A patch rich in lysine and arginine is an awkward thing to grip. The side chains are long, flexible and well hydrated, so a binder has to repay the cost of ordering them and stripping away their water. Our site, which mixes such residues with a few uncharged ones, lies on the phosphoribosylaminoimidazole carboxylase C-terminal domain-containing protein of a Flavobacteriales bacterium.

The target sequence: MLNLLGEEGFTGAVKYEGIAEVLARKGVTIHLYGKADTKSYRKMGHVTIVSDTLEDAKDVALQIKKELKVKA

The starting binder, a nanobody: EVQLVESGGGLVQAGGSLRLSCAASGSTVSSNETGWYRQAPGKQRVVVASIFSDGQPYYSNSVKGRFTISRDNAKNTVYLQMNSLKPEDTAVYYCWLDEPSGSEYWGQGTQVTVSS

Backbone model:
């Protein structure tokens, strides 16, 4: 499970980047908590990753961290 | 009713230390993201440190290495140990609790003044 945290330096009405790219991956589910505003490192949701091995899941998690951003 | 009560602020010389406490009631610190924000005169309230329900902490770059956030779940209390204090750390410090539902709660603040 990967925490979906507000990007540092962004405060205000939340905007999510990279949702479509991440949802295109097999075995990935995005859970948004419905919080209207983001703040630096505020927990806004989480991502679940189902892969054949833990090593594969860690690689996917690193890629998702690059693609999925929580900004304002 | 959720209440957050800060204590431990005061006047300290640069290089000194203070420990802030935030006693929570009406909600639990172990189940929620909690933390500390500060507001300097004429500035916006900004994050200092937070701790997630799993115990993992976050620190802003300006305090990393000098401040330590911790909690005591049995006392339902969050702490901020502030070491190597600088005049730039002078602010009102607010305790913050964020429930997963999006409800957030603030304390009334405790003044920290760091003299040169």
């Amino acid at each position: 499970m990967l925490n979906l945290l507000g990007e540092e330096g962004f405060t205000g009405a939340v905007k999510y980047e990279g949702i479509a790219e991440v949802l295109a991956r097999k075995g990935v589910t995005i859970h948004l908590y419905g919080k209207a505003d983001t703040k630096s490192y505020r927990k806004m949701g989480h991502v679940t990753i189902v892969s054949d091995t833990l090593e594969d899941a860690k690689d996917v998690a690193l890629q998702i961290k690059k693609e999925l951003k929580v900004k304002a | 009713e959720v209440q957050l009560v800060e204590s431990g602020g005061g006047l300290v010389q640069a290089g000194g230390s203070l420990r802030l406490s935030c006693a929570a009631s009406g909600s639990t610190v172990s189940s929620n993201e909690t933390g500390w924000y500060r507001q300097a005169p004429g500035k916006q309230r900004v994050v200092v440190a937070s701790i997630f329900s799993d115990g993992q902490p976050y620190y802003s770059n300006s305090v990393k290495g000098r401040f330590t956030i911790s909690r005591d779940n049995a006392k339902n209390t969050v702490y901020l140990q502030m070491n190597s204090l600088k005049p730039e750390d002078t602010a009102v410090y607010y305790c913050w609790l964020d429930e997963p539902s999006g409800s957030e709660y603030w304390g009334q603040g405790t003044q920290v003044t760091v003299s040169s």

Nothing here is measured; every structure and binding effect is a computational prediction. Numbering runs sequentially along each chain, without an antibody scheme. Mutations are always in the binder, and each mutant is built on the running best, initially the starting nanobody, which cannot be placed reliably on the target.

## E104V

Glu104 in CDR3, with no assignable partner, becomes valine. Checked in silico, this looks like a downgrade. The binding mode stays unresolved, so contacts cannot explain it, though losing an acid may be costly against a basic surface.

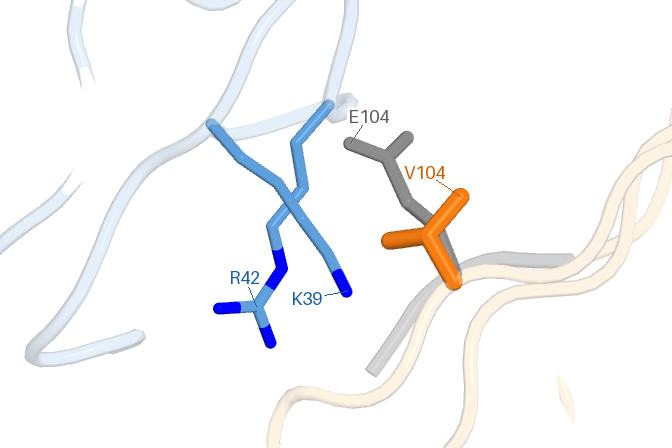
E104V near target Lys39 and Arg42, with the old side chain gray, the new one orange and target residues blue. These views use one predicted model apiece and draw its polar contacts as dashes; the description keeps to bonds found in a majority of the models.

## E33L/E99Y/G102Y

Glu33 in CDR1 becomes leucine, while Glu99 and Gly102 in CDR3 become tyrosines; none has defined contacts. I would flag this mutant as probably looser than the running best. It also lacks a credible placement, and I cannot separate lost charge from added bulk.

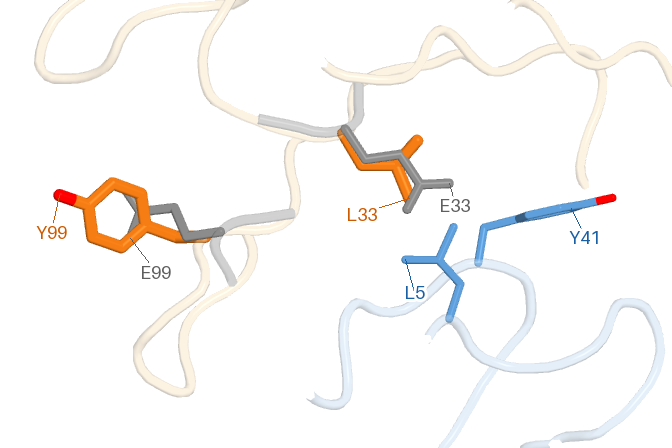
E33L and E99Y, with target Leu5 and Tyr41.

## Y58D

Tyr58 in CDR2, its partners unknown, trades its ring for a short carboxylate. Predicted binding deteriorates versus the running best. There is still no interface to read, but extra negative charge is apparently not useful everywhere.

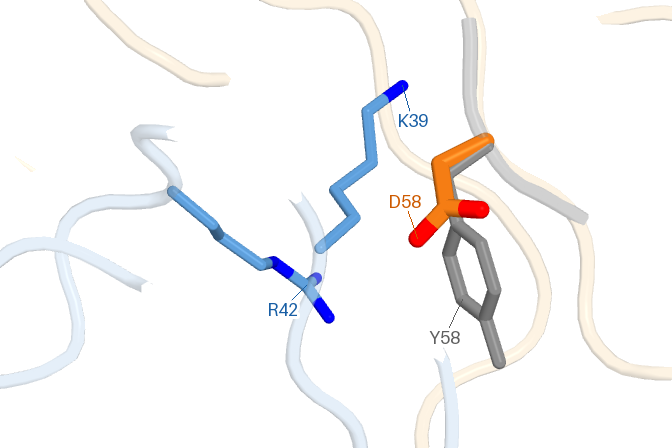
Y58D, with target Lys39 and Arg42.

## F52T

Phe52 in CDR2, likewise without known partners, becomes a small, branched threonine. The computed consequence is strengthened binding, and F52T is carried forward.

The nanobody now settles into a defined orientation, with Thr52 just grazing target Asn3 and Leu5. Such light contact suggests that the gain comes from removing an obstructive ring.

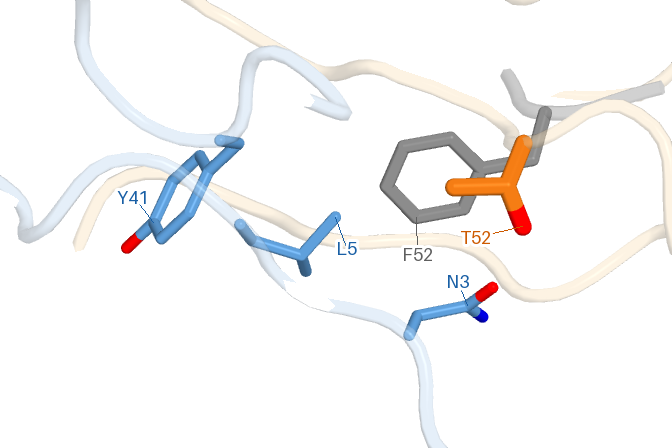
F52T, with target Asn3, Leu5 and Tyr41.

## D98N

Asp98 in CDR3 forms salt bridges with target Lys35 and Arg42 and rests against that arginine. The predicted effect of changing it to asparagine is strongly negative.

The defined orientation is lost. Since asparagine keeps nearly the same shape, the charge is probably what matters between these two cations.

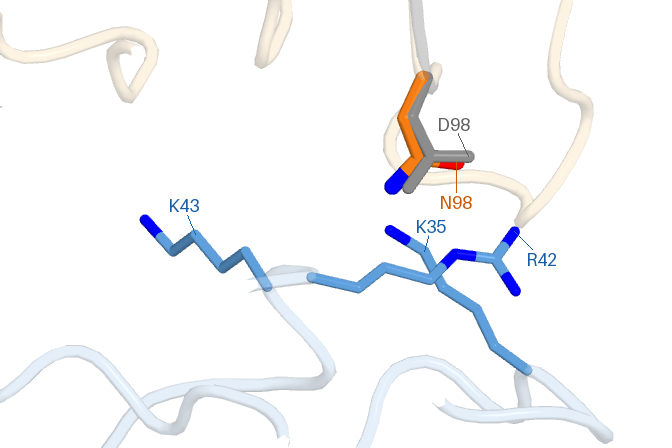
D98N, with target Lys35, Arg42 and Lys43.

## Y58I

Tyr58, now seen lying against target Leu5 and Tyr41, becomes isoleucine. In silico, this comes out as a step down.

Ile58 keeps both partners. Elsewhere, binder Ser53 and Gln56 gain hydrogen bonds to target Lys43 and Asn3 respectively, and binder Asp54 pairs with that lysine, but binder Glu104 loses its salt bridge to target Arg42. I suspect the broad ring supports a fit that these new bonds cannot replace.

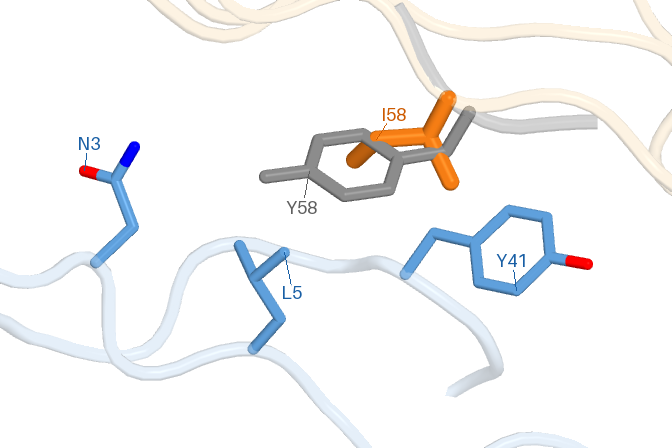
Y58I, with target Asn3, Leu5 and Tyr41.

## E33S/P100V/E104I

Glu33 leans on target Arg42 and Lys43, hydrogen-bonding to the latter's backbone. Pro100 in CDR3 brushes target Tyr33 and Lys35, and Glu104 pairs with target Lys39 and Arg42. With serine, valine and isoleucine in their places, the prediction flags a much looser complex than the running best.

No dependable interface remains. Removing two engaged acids is a plausible cause, although no mutation is tested alone.

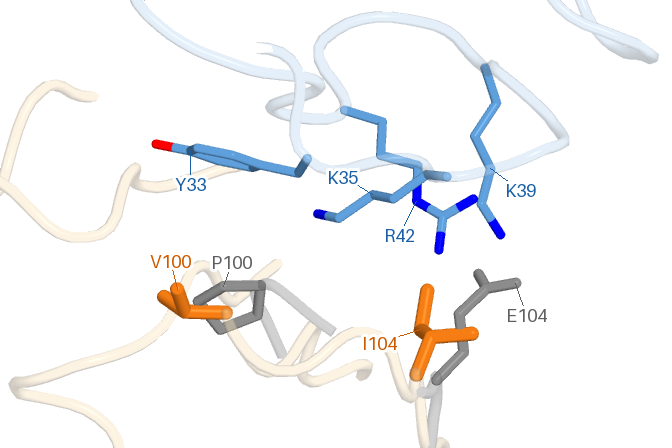
E104I and P100V, with target Tyr33, Lys35, Lys39 and Arg42.

## G102L

Gly102, whose backbone hydrogen-bonds to target Arg42, acquires a leucine side chain. Modelled binding deteriorates sharply versus the running best.

The nanobody no longer docks convincingly. Glycine may allow a close approach, or a backbone conformation, that leucine cannot.

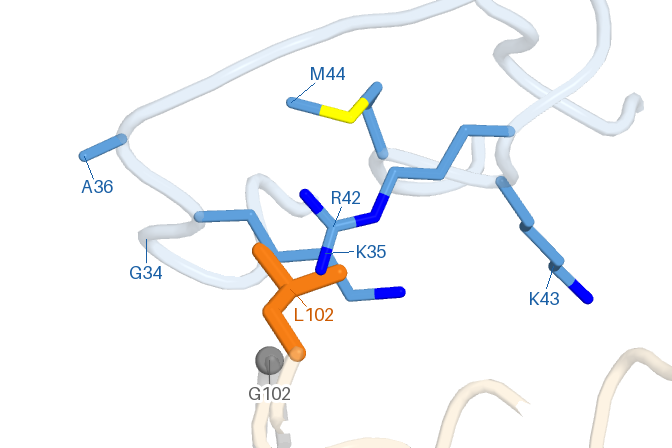
G102L, with target Lys35, Arg42, Lys43 and their neighbours.

## S50G

Ser50 in CDR2 only just reaches target Tyr41, and glycine removes its side chain. The predicted consequence is greatly weakened binding.

The placement becomes uncertain, which so faint a contact hardly explains. Glycine might loosen the local backbone or leave a gap beside the ring.

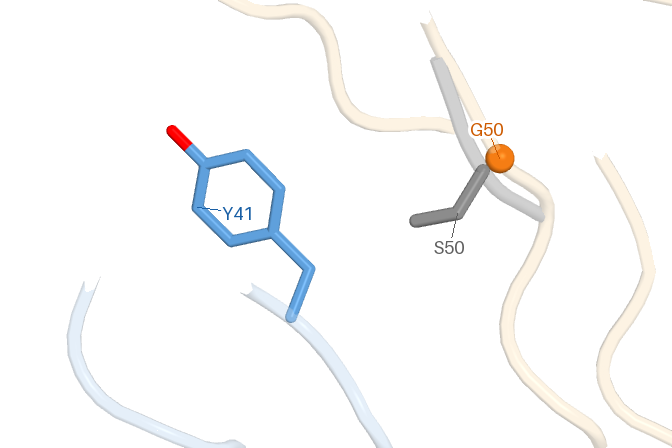
S50G, with target Tyr41.

## E33D/W96R/D98R

Binder Glu33, Trp96 in CDR3 and Asp98 all press against target Arg42. The first is shortened to aspartate and the others become arginines. The computed effect on binding is heavily negative.

No clear complex emerges. Two new cations beside a target arginine should be repulsive, though the lost indole and shorter acid could also contribute.

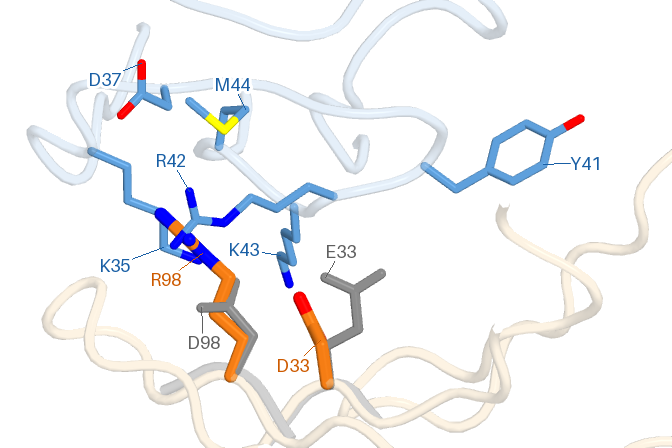
D98R and E33D, with target residues including Lys35, Arg42 and Lys43.

## S50L

Ser50, at the edge of target Tyr41, now becomes leucine. Checked computationally, this looks like an upgrade, and S50L joins F52T in the running best.

Leu50 sits properly against the tyrosine. A longer nonpolar side chain probably fills space that serine leaves open, which would also fit the poor showing of glycine.

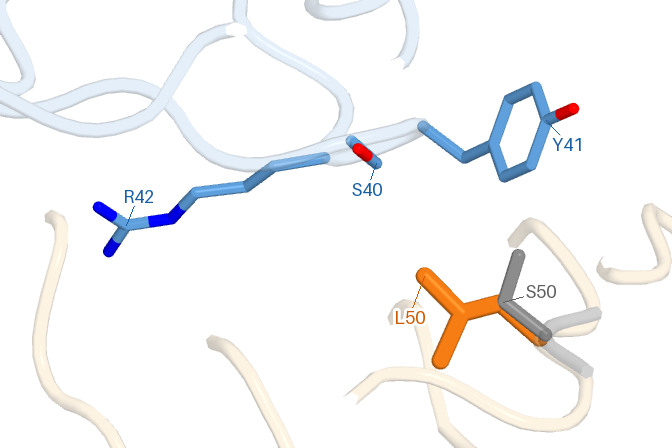
S50L, with target Ser40, Tyr41 and Arg42.

## E33Q

Glu33, lying along target Arg42 and Lys43 and bonded to the lysine's backbone, becomes its neutral amide. I would flag the mutant as probably indistinguishable from the running best, which keeps glutamate.

Gln33 preserves those contacts and adds a hydrogen bond to the backbone of target Tyr41. Reach and hydrogen bonding therefore seem to matter more here than charge, in contrast to binder Asp98.

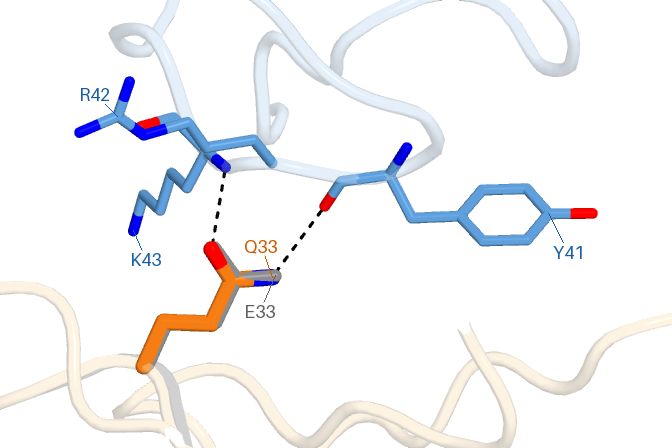
E33Q, with target Tyr41, Arg42 and Lys43.

## P100W

Pro100, which now rests on target Tyr33, becomes tryptophan. Predicted binding falls below that of the running best.

Despite its size, Trp100 merely skims target Tyr33 and Lys35. The compact proline presumably fits better, and it may also steady the loop.

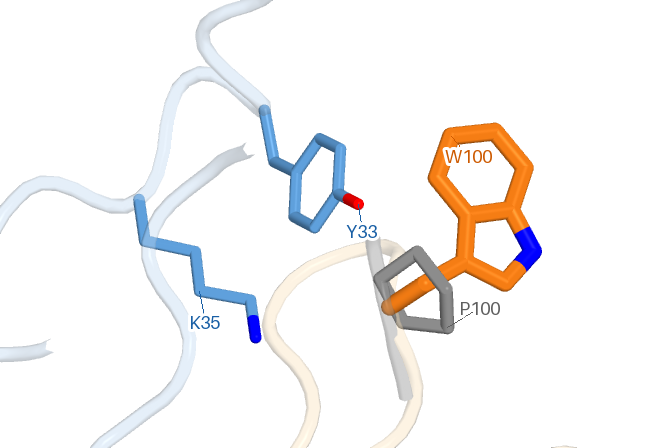
P100W, with target Tyr33 and Lys35.

## L50W/Y58L/G102E

Leu50 contacts target Tyr41, Tyr58 covers target Leu5 and Tyr41, and the Gly102 backbone bonds to target Arg42. They become tryptophan, leucine and glutamate. The modelled consequence is severely weakened binding.

There is no trustworthy geometry to inspect. Earlier single mutants make positions 58 and 102 suspects, and tryptophan may overfill position 50, but I cannot apportion the loss.

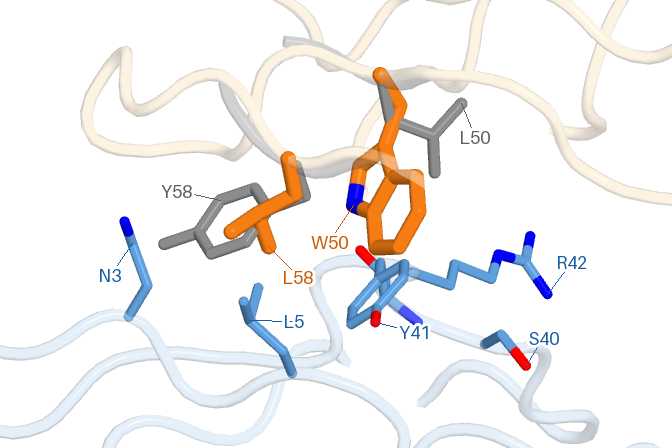
L50W and Y58L, with target Leu5, Tyr41 and nearby residues.

## S53D/Q56E/S103A

Ser53 in CDR2 lightly touches target Lys43, while Gln56 in CDR2 and Ser103 in CDR3 have no consistent partner. The first two become acids and the third alanine. The expected effect on binding is positive, and all three are carried forward.

Asp53 forms a salt bridge with target Lys43, Glu56 grazes target Asn3, and Ala103 remains unengaged. The new ion pair is the likeliest explanation, though no mutant isolates it.

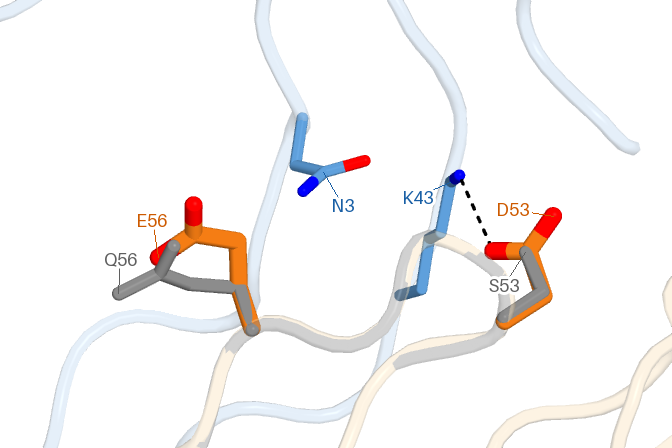
S53D and Q56E, with target Asn3 and Lys43.

## T52P

Thr52, in glancing contact with target Asn3, Leu5 and Lys43, becomes proline. In silico, this looks like a major downgrade.

Pro52 retains only the touch on target Asn3, while binder Asp54 gains a backbone hydrogen bond to that residue and a salt bridge with target Lys43. These contacts do not account for so large a loss. Proline lacks an amide hydrogen and restricts the backbone, so it may distort CDR2.

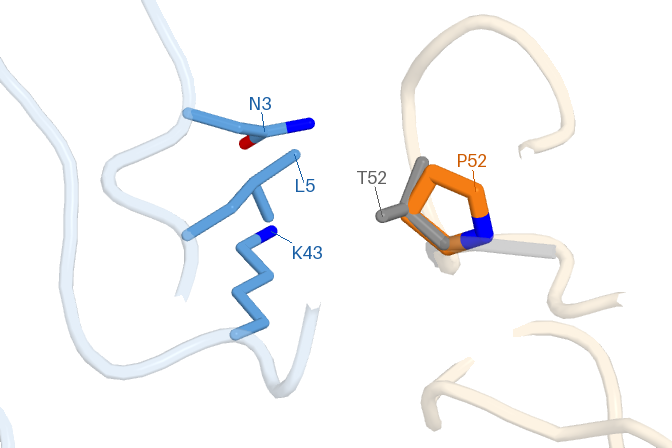
T52P, with target Asn3, Leu5 and Lys43.

## The design and its interface

The best design overall carries S50L/F52T/S53D/Q56E/S103A. It is predicted to bind far better than the start, through a confidently modelled interface.

Its sequence: EVQLVESGGGLVQAGGSLRLSCAASGSTVSSNETGWYRQAPGKQRVVVALITDDGEPYYSNSVKGRFTISRDNAKNTVYLQMNSLKPEDTAVYYCWLDEPSGAEYWGQGTQVTVSS

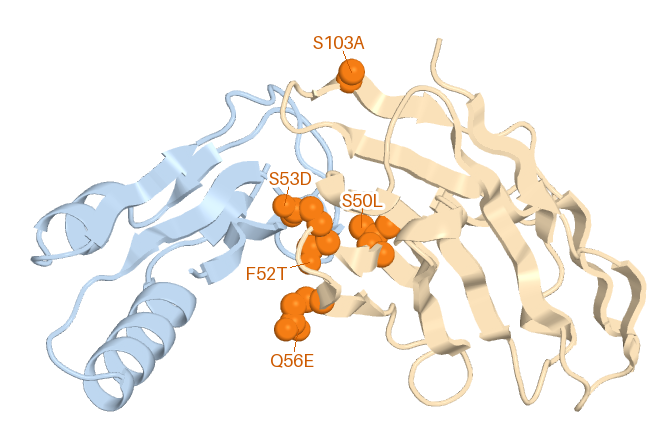
The whole final complex, with the target pale blue, the binder pale orange and side chains that differ from the start as orange spheres.

The predictions favor a binder that surrounds target Arg42. Binder Asp98 and Glu104 both pair with it, also reaching target Lys35 and Lys39 respectively, while binder Trp96 supplies packing and Gly102 a backbone hydrogen bond. Binder position 33 accepts a long polar side chain, either glutamate or glutamine, and position 100 prefers proline to tryptophan.

In CDR2, they favor Leu50 against target Tyr41, aromatic Tyr58 across target Leu5 and Tyr41, and a modest threonine at 52. Alongside these, binder Asp53 pairs with target Lys43 and binder Asp54 hydrogen-bonds to target Asn3.

They argue against neutralizing binder Asp98, enlarging Gly102, removing the ring at 58, or placing glycine at 50 and phenylalanine or proline at 52. New cations near target Arg42 also look unwise. In these models, the target wants acids that reach its basic side chains and well-fitted nonpolar groups against its leucine and tyrosines.